The binder covered a patch of MutT, a NUDIX-family 8-oxo-dGTP pyrophosphatase from Actinomycetes, where strands rich in small residues met a cluster of glutamates, a tyrosine-bearing loop and a loop presenting proline and valine. It was a helical minibinder of 70 residues.

Target sequence: MGSCAHGAAGPAGERLLGRQEFLATLPRRRLAAGALVRDEQGRFCLVEPTYKPRWILPGGTVETGESPREACAREIVEELGVALPVGRLLVLDPVAPDPPVDPHGALILAYDGGVWDGATIARFRLPGDELRSFRFVDVDEATGLLDAVNHRRVVAALDALRTGTVAELG

Starting binder: SKEFLANLSDEEIEILIETAKEALANDISKEAKRKVIFILMEAYAAYKKRKGNKKKIKKLRKLIKKVLYN

Backbone model:
Amino acid sequence: MGSCAHGAAGPAGERLLGRQEFLATLPRRRLAAGALVRDEQGRFCLVEPTYKPRWILPGGTVETGESPREACAREIVEELGVALPVGRLLVLDPVAPDPPVDPHGALILAYDGGVWDGATIARFRLPGDELRSFRFVDVDEATGLLDAVNHRRVVAALDALRTGTVAELG
Amino acid sequence: SKEFLANLSDEEIEILIETAKEALANDISKEAKRKVIFILMEAYAAYKKRKGNKKKIKKLRKLIKKVLYN
Repeated sequence: MGSCAHGAAGPAGERLLGRQEFLATLPRRRLAAGALVRDEQGRFCLVEPTYKPRWILPGGTVETGESPREACAREIVEELGVALPVGRLLVLDPVAPDPPVDPHGALILAYDGGVWDGATIARFRLPGDELRSFRFVDVDEATGLLDAVNHRRVVAALDALRTGTVAELG
Repeated sequence: SKEFLANLSDEEIEILIETAKEALANDISKEAKRKVIFILMEAYAAYKKRKGNKKKIKKLRKLIKKVLYN
């Protein structure tokens, strides 16, 4: 099985692809995972990034070799400074491609981040170069902090908690 | 363009990155945001070509991923 280079064959000659080359031709989409971390009053945690004008759920991109749940747990440690168990999936939210800067889009997952007391929340430590602050808010307070996409996602996550379901947005 | 960033020193690229971060922290138009993100991606590509910038590449990759996390 020799290399069938492009210049060696016209329409009849196809370049043979190895497994890795074939898989590289398949569509790709970035995964990300966030957590709905709540206090005992039922408010949820938003973080204030230094690199965005709006607040967001704690979370981030899934790395090679991680499951989305593992990424969620890692991001909680990185962003809040504590290890919190990651509960069930609440939301699947496809984000459409936006070429040229986001040619593949994303699938954003949101997980139940649990309910935590004041002692646990008092241990939160943010990476100050990335996050300015955090706040536990209700939906009304969140309206002024979130962009529309994240507001819809959070509302869906809260509904999924209440109903015992998983929200598939899109 | 790629040619433009290829002619900048590492220090000049760092100034550009910091300027981009400042712009992204404000409510800018969607079109402006796309241009700023494109500049960050061009900076990443420039650092990848220069070898010996592993720490800067890692840091910039993390920033771009965080900016794209919506």

All structures and outcomes here were computed rather than measured, so real binding may differ.

## Round 1: R34K

R34K, in binder helix 3, left the ranking about the same, and the starting design remained the incumbent. Lysine kept arginine's salt bridge to target D98 and its packing on V101, so either positive residue seemed adequate.

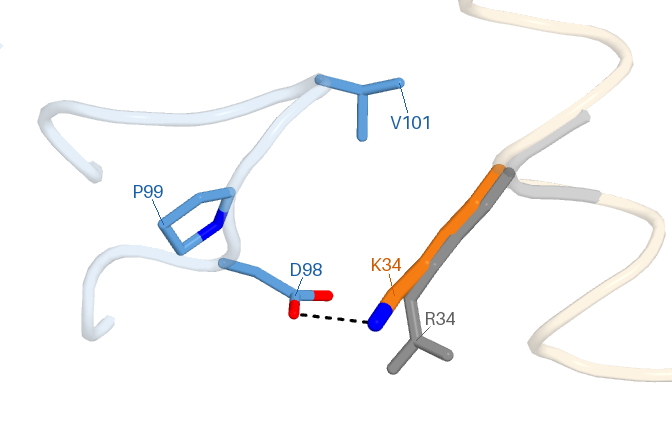
R34K near target D98, P99 and V101, with the old side chain gray, the new one orange and target residues blue. Only one of the repeated predictions is pictured each time, with dashes for its possible hydrogen bonds; only those that persist from model to model count as bonds in the text.

## Round 2: K65Q

K65Q, in helix 4, made no appreciable difference to predicted binding and was not kept. Packing on target T61 persisted, while a neutral hydrogen bond replaced the salt bridge to E63, suggesting the charge was dispensable.

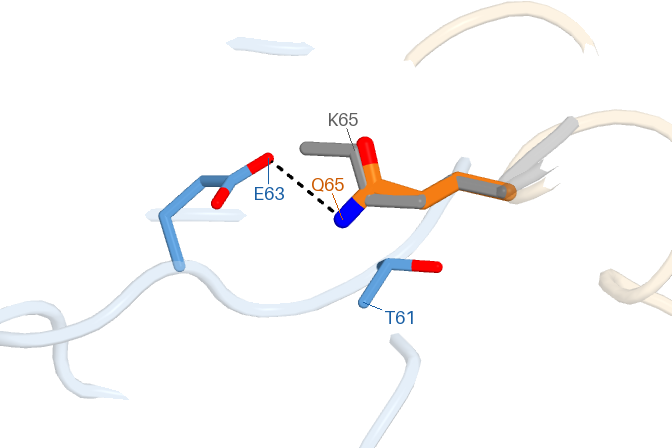
K65Q beside target T61 and E63.

## Round 3: F38L and K62R

Together, F38L and K62R ranked higher and gave a new incumbent. In helix 3, phenylalanine had only grazed target V101, whereas leucine nestled against both P100 and V101. In helix 4, arginine kept the salt bridge to target E130, packed against it and also reached E78, as a broad guanidinium group can. Either mutation could have supplied the gain.

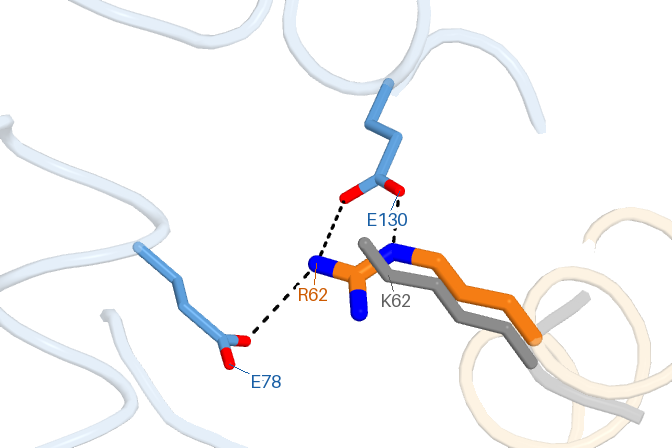
K62R with target E78 and E130.

## Round 4: D27Y and Y69S

The calculation disfavored the loop mutations D27Y and Y69S. Tyrosine at 27 lay against target P53 and R54 but gave up aspartate's salt bridge to R54. Serine at 69 kept a backbone hydrogen bond to target K52, yet lost tyrosine's packing on A32, I56, G59 and G60 and its hydrogen bond to the L57 backbone. Both mutations plausibly contributed.

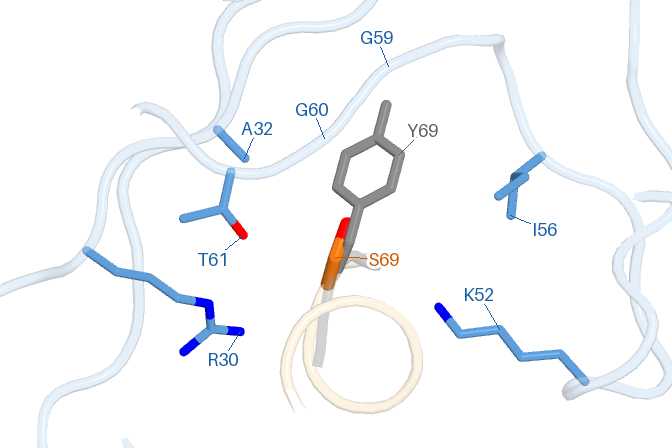
Y69S amid target A32, K52, I56, G59 and G60.

## Round 5: K66L

With K66L in helix 4, predicted binding was weaker. Lysine had formed salt bridges with target E75 and E79 and a hydrogen bond to the G59 backbone. Leucine still touched target Y51 and added E130, but packing apparently could not replace a positive charge among these acids.

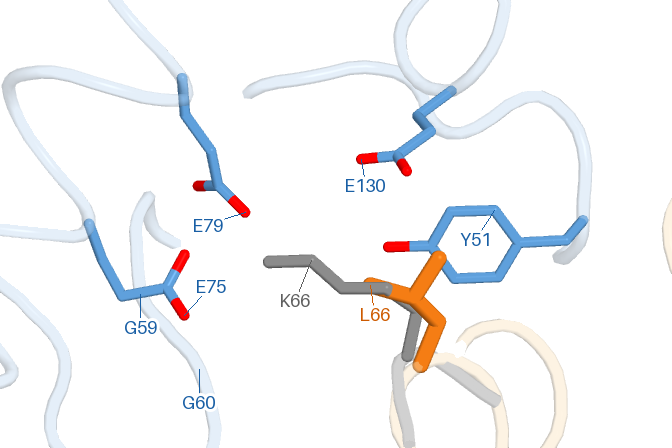
K66L among target Y51, G59, E75, E79 and E130.

## Round 6: M41Q

M41Q, in helix 3, was predicted to improve binding and was carried forward. Methionine had rested on target V101, while glutamine's amide hydrogen-bonded to that residue's backbone. Binder K21 also gained a hydrogen bond to the backbone of target D129, so part of the benefit may have been indirect.

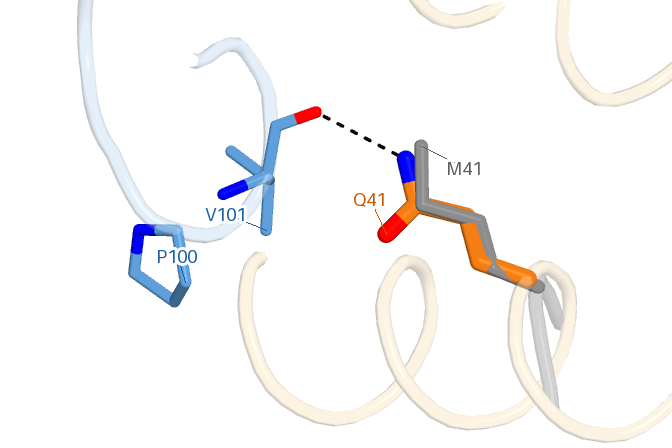
M41Q next to target P100 and V101.

## Round 7: N26Q

The loop mutation N26Q ranked about level with the incumbent and was dropped. Both amides merely brushed target P53, so the extra length apparently offered nothing.

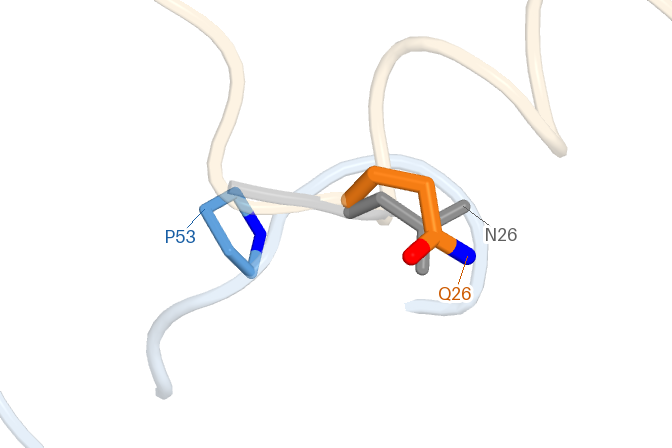
N26Q near target P53.

## Round 8: L68W

L68W, at the end of helix 4, ranked lower. The backbone hydrogen bond to target R30 survived, and tryptophan added packing on R30, V101 and D102. However, binder Q41 lost its bond to target V101, and binder V67 came off target Y51. The bulky ring probably disturbed more useful contacts than it made.

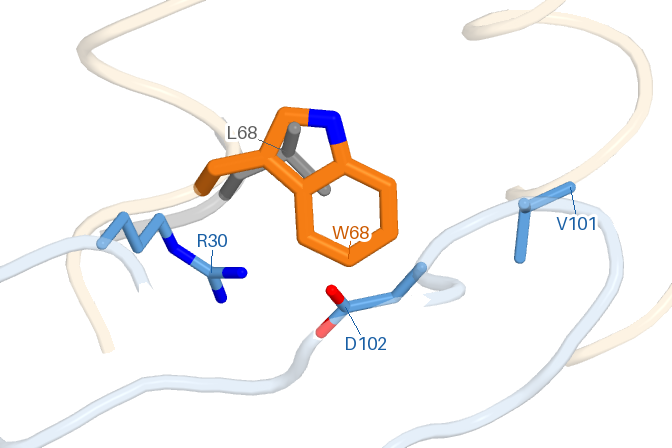
L68W with target R30, V101 and D102.

## Round 9: K65R and N70K

Combining K65R with N70K was predicted to impair binding. Arginine kept the contact with target T61 and the salt bridge to E63, though it no longer packed on E63. At the binder's C-terminus, lysine lost the backbone hydrogen bond to target R153 and only skimmed K52, N150 and R153. That looked the likelier cost, but neither mutation was tested alone.

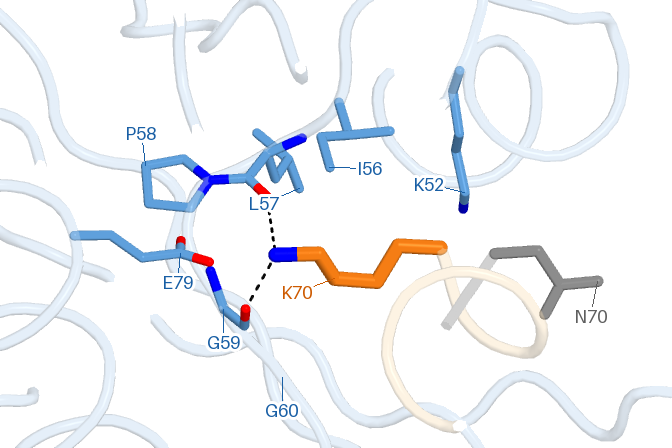
N70K with target K52, I56 through G60, and E79.

## Round 10: K21L

K21L, in helix 2, ranked far lower. Leucine could not donate lysine's hydrogen bond to the target D129 backbone and found no lasting partner. Binder R61 also lost its salt bridge to target E63, while binder A25 and R34 gained contacts, hinting that the pose had shifted.

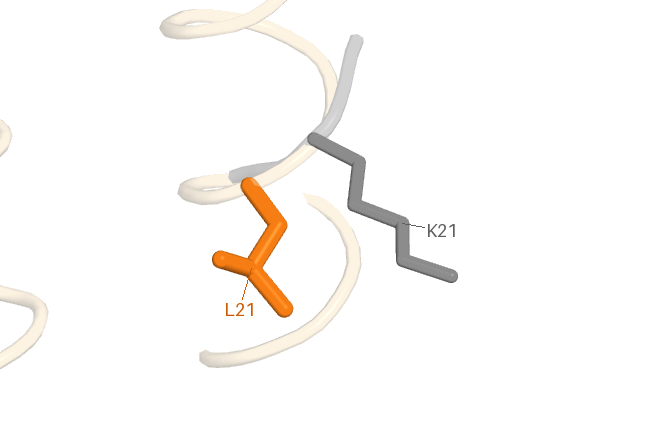
K21L, with the old binder laid onto the new pose and no target residue close enough to draw.

## Round 11: K65Q

Tried again, K65Q was favored by the calculation and joined the incumbent. As before, glutamine packed on target T61 and hydrogen-bonded to E63. This time binder R62, absent in round 2, gained a salt bridge to target E79. The mutation's value therefore seemed to depend on the surrounding sequence.

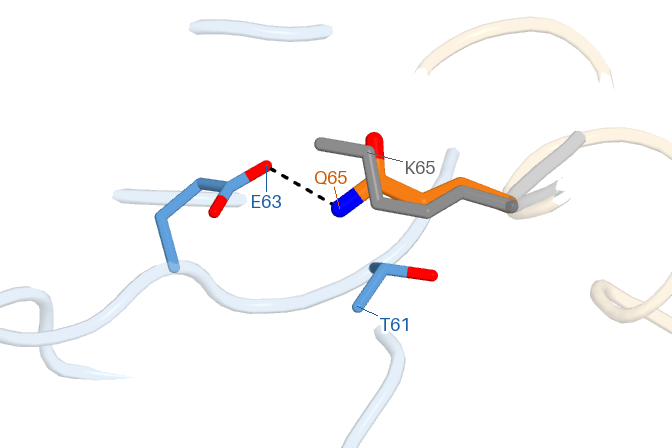
K65Q in the updated binder, beside target T61 and E63.

## Round 12: K21I

Predicted binding was much weaker with K21I. Isoleucine leaned on target Y51 but lost the D129 backbone bond, and binder Y69 lost its bond to target L57. A new salt bridge from binder K59 to target D129 evidently did not compensate.

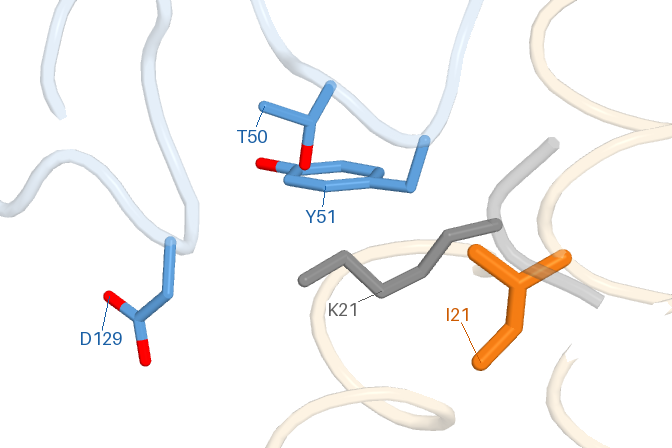
K21I near target T50, Y51 and D129.

## Round 13: R34Y and L68V

R34Y with L68V was strongly disfavored by the calculation. Tyrosine packed on target P100 and V101 but gave up the D98 salt bridge, which binder K30 took over. Binder I37 and L38 lost their hold on that loop, possibly crowded out by the ring. Valine preserved the backbone bond to target R30, although it could still have shared the blame.

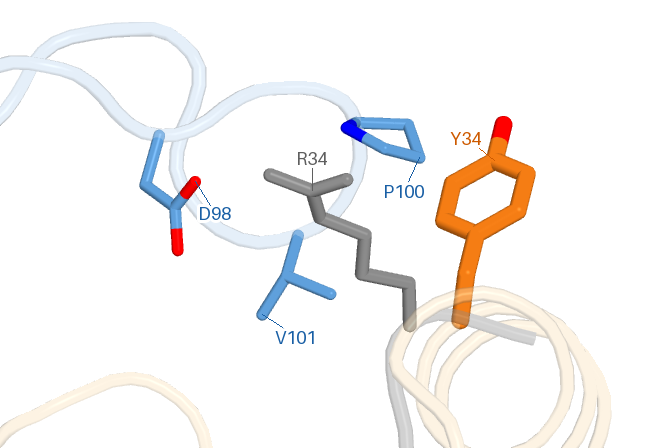
R34Y with target D98, P100 and V101.

## Round 14: Q41W

Q41W ranked far below the incumbent. Tryptophan also hydrogen-bonded to the target V101 backbone. Elsewhere, binder R62 lost its bridge to target E79, and binder V67 gained a backbone bond to target K52. These contacts did not readily explain so large a drop, though bulk may have mattered.

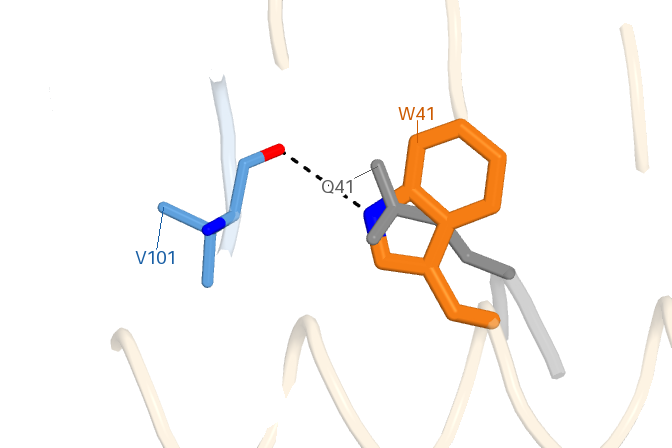
Q41W beside target V101.

## Round 15: K21H

K21H weakened predicted binding. Histidine hydrogen-bonded to target T50 and packed on Y51, but the D129 bond disappeared, as did the bond from binder Y69 to target L57. Every replacement for K21 missed D129, suggesting that lysine's long reach and terminal donor mattered.

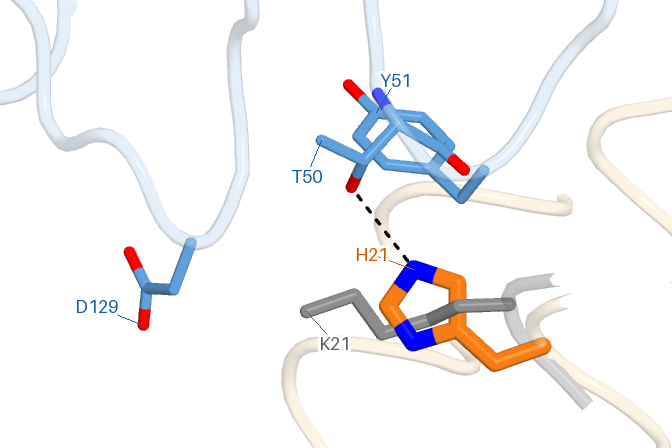
K21H near target T50, Y51 and D129.

## Round 16: R62M

The design with R62M ranked lower. Arginine had paired with target E75, E78, E79 and E130, despite the like charge of nearby R74, whereas methionine hardly reached E63. Binder K66 traded target E75 and G59 for E130, and binder Q65 lost its hydrogen bond. The charge seemed to support a wider polar network.

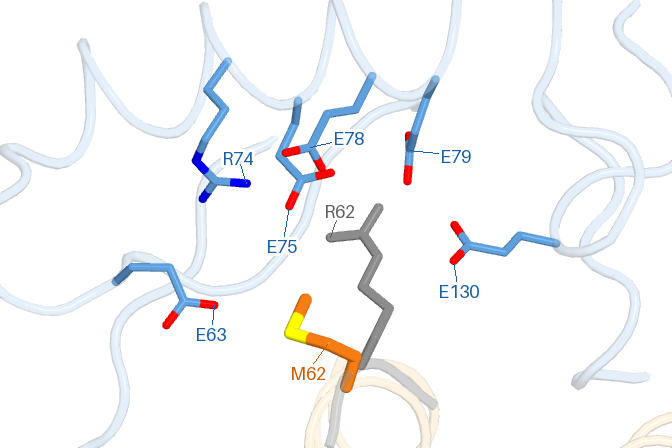
R62M among target E63, R74, E75, E78, E79 and E130.

## Round 17: K66H

K66H was predicted to impair binding severely. Histidine contacted target Y51, K52 and E130, but lost the salt bridges to E75 and E79 and the G59 backbone bond. Shorter than lysine and mostly neutral, it probably shared leucine's inability to satisfy the acidic site.

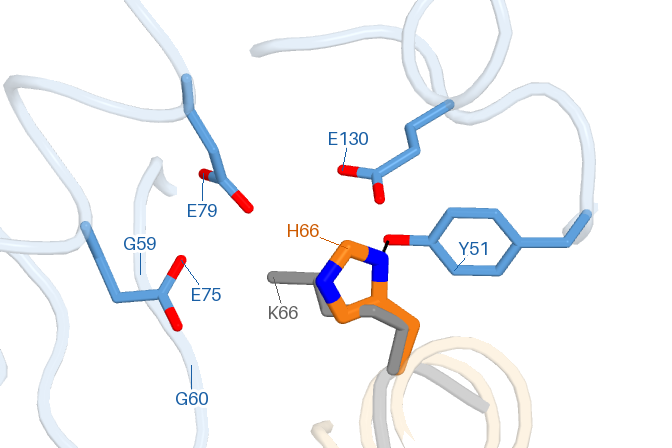
K66H among target Y51, G59, E75, E79 and E130.

## What the predictions favored

The best design emerged in round 11, carried F38L, M41Q, K62R and K65Q, and ranked far higher than the start, with a confidently predicted interface.

Final binder: SKEFLANLSDEEIEILIETAKEALANDISKEAKRKVILILQEAYAAYKKRKGNKKKIKKLRRLIQKVLYN

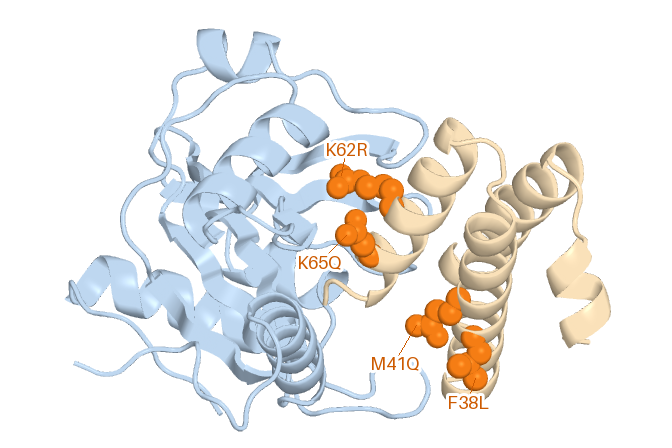
The final complex, with the target pale blue, the binder pale orange and side chains that differ from the start as orange spheres.

The predictions favored long, positive side chains at binder positions 62 and 66, facing the target's glutamates, and lysine at 21, reaching the target D129 backbone. Neutral glutamine suited 65 once the earlier mutations were present. Against the target loop from D98 to V101, the preferred binder combination was a positive residue at 34, aliphatic packing at 37 and 38, and glutamine at 41. Binder L24, L63 and V67 also packed around target Y51, though they were never varied.

Binder D27, Y69 and N70 looked worth keeping, on the evidence of paired mutations only. The calculations argued against removing the charge at 21, 62 or 66, and against large aromatics at 41, 68 and probably 34, even where these added contacts.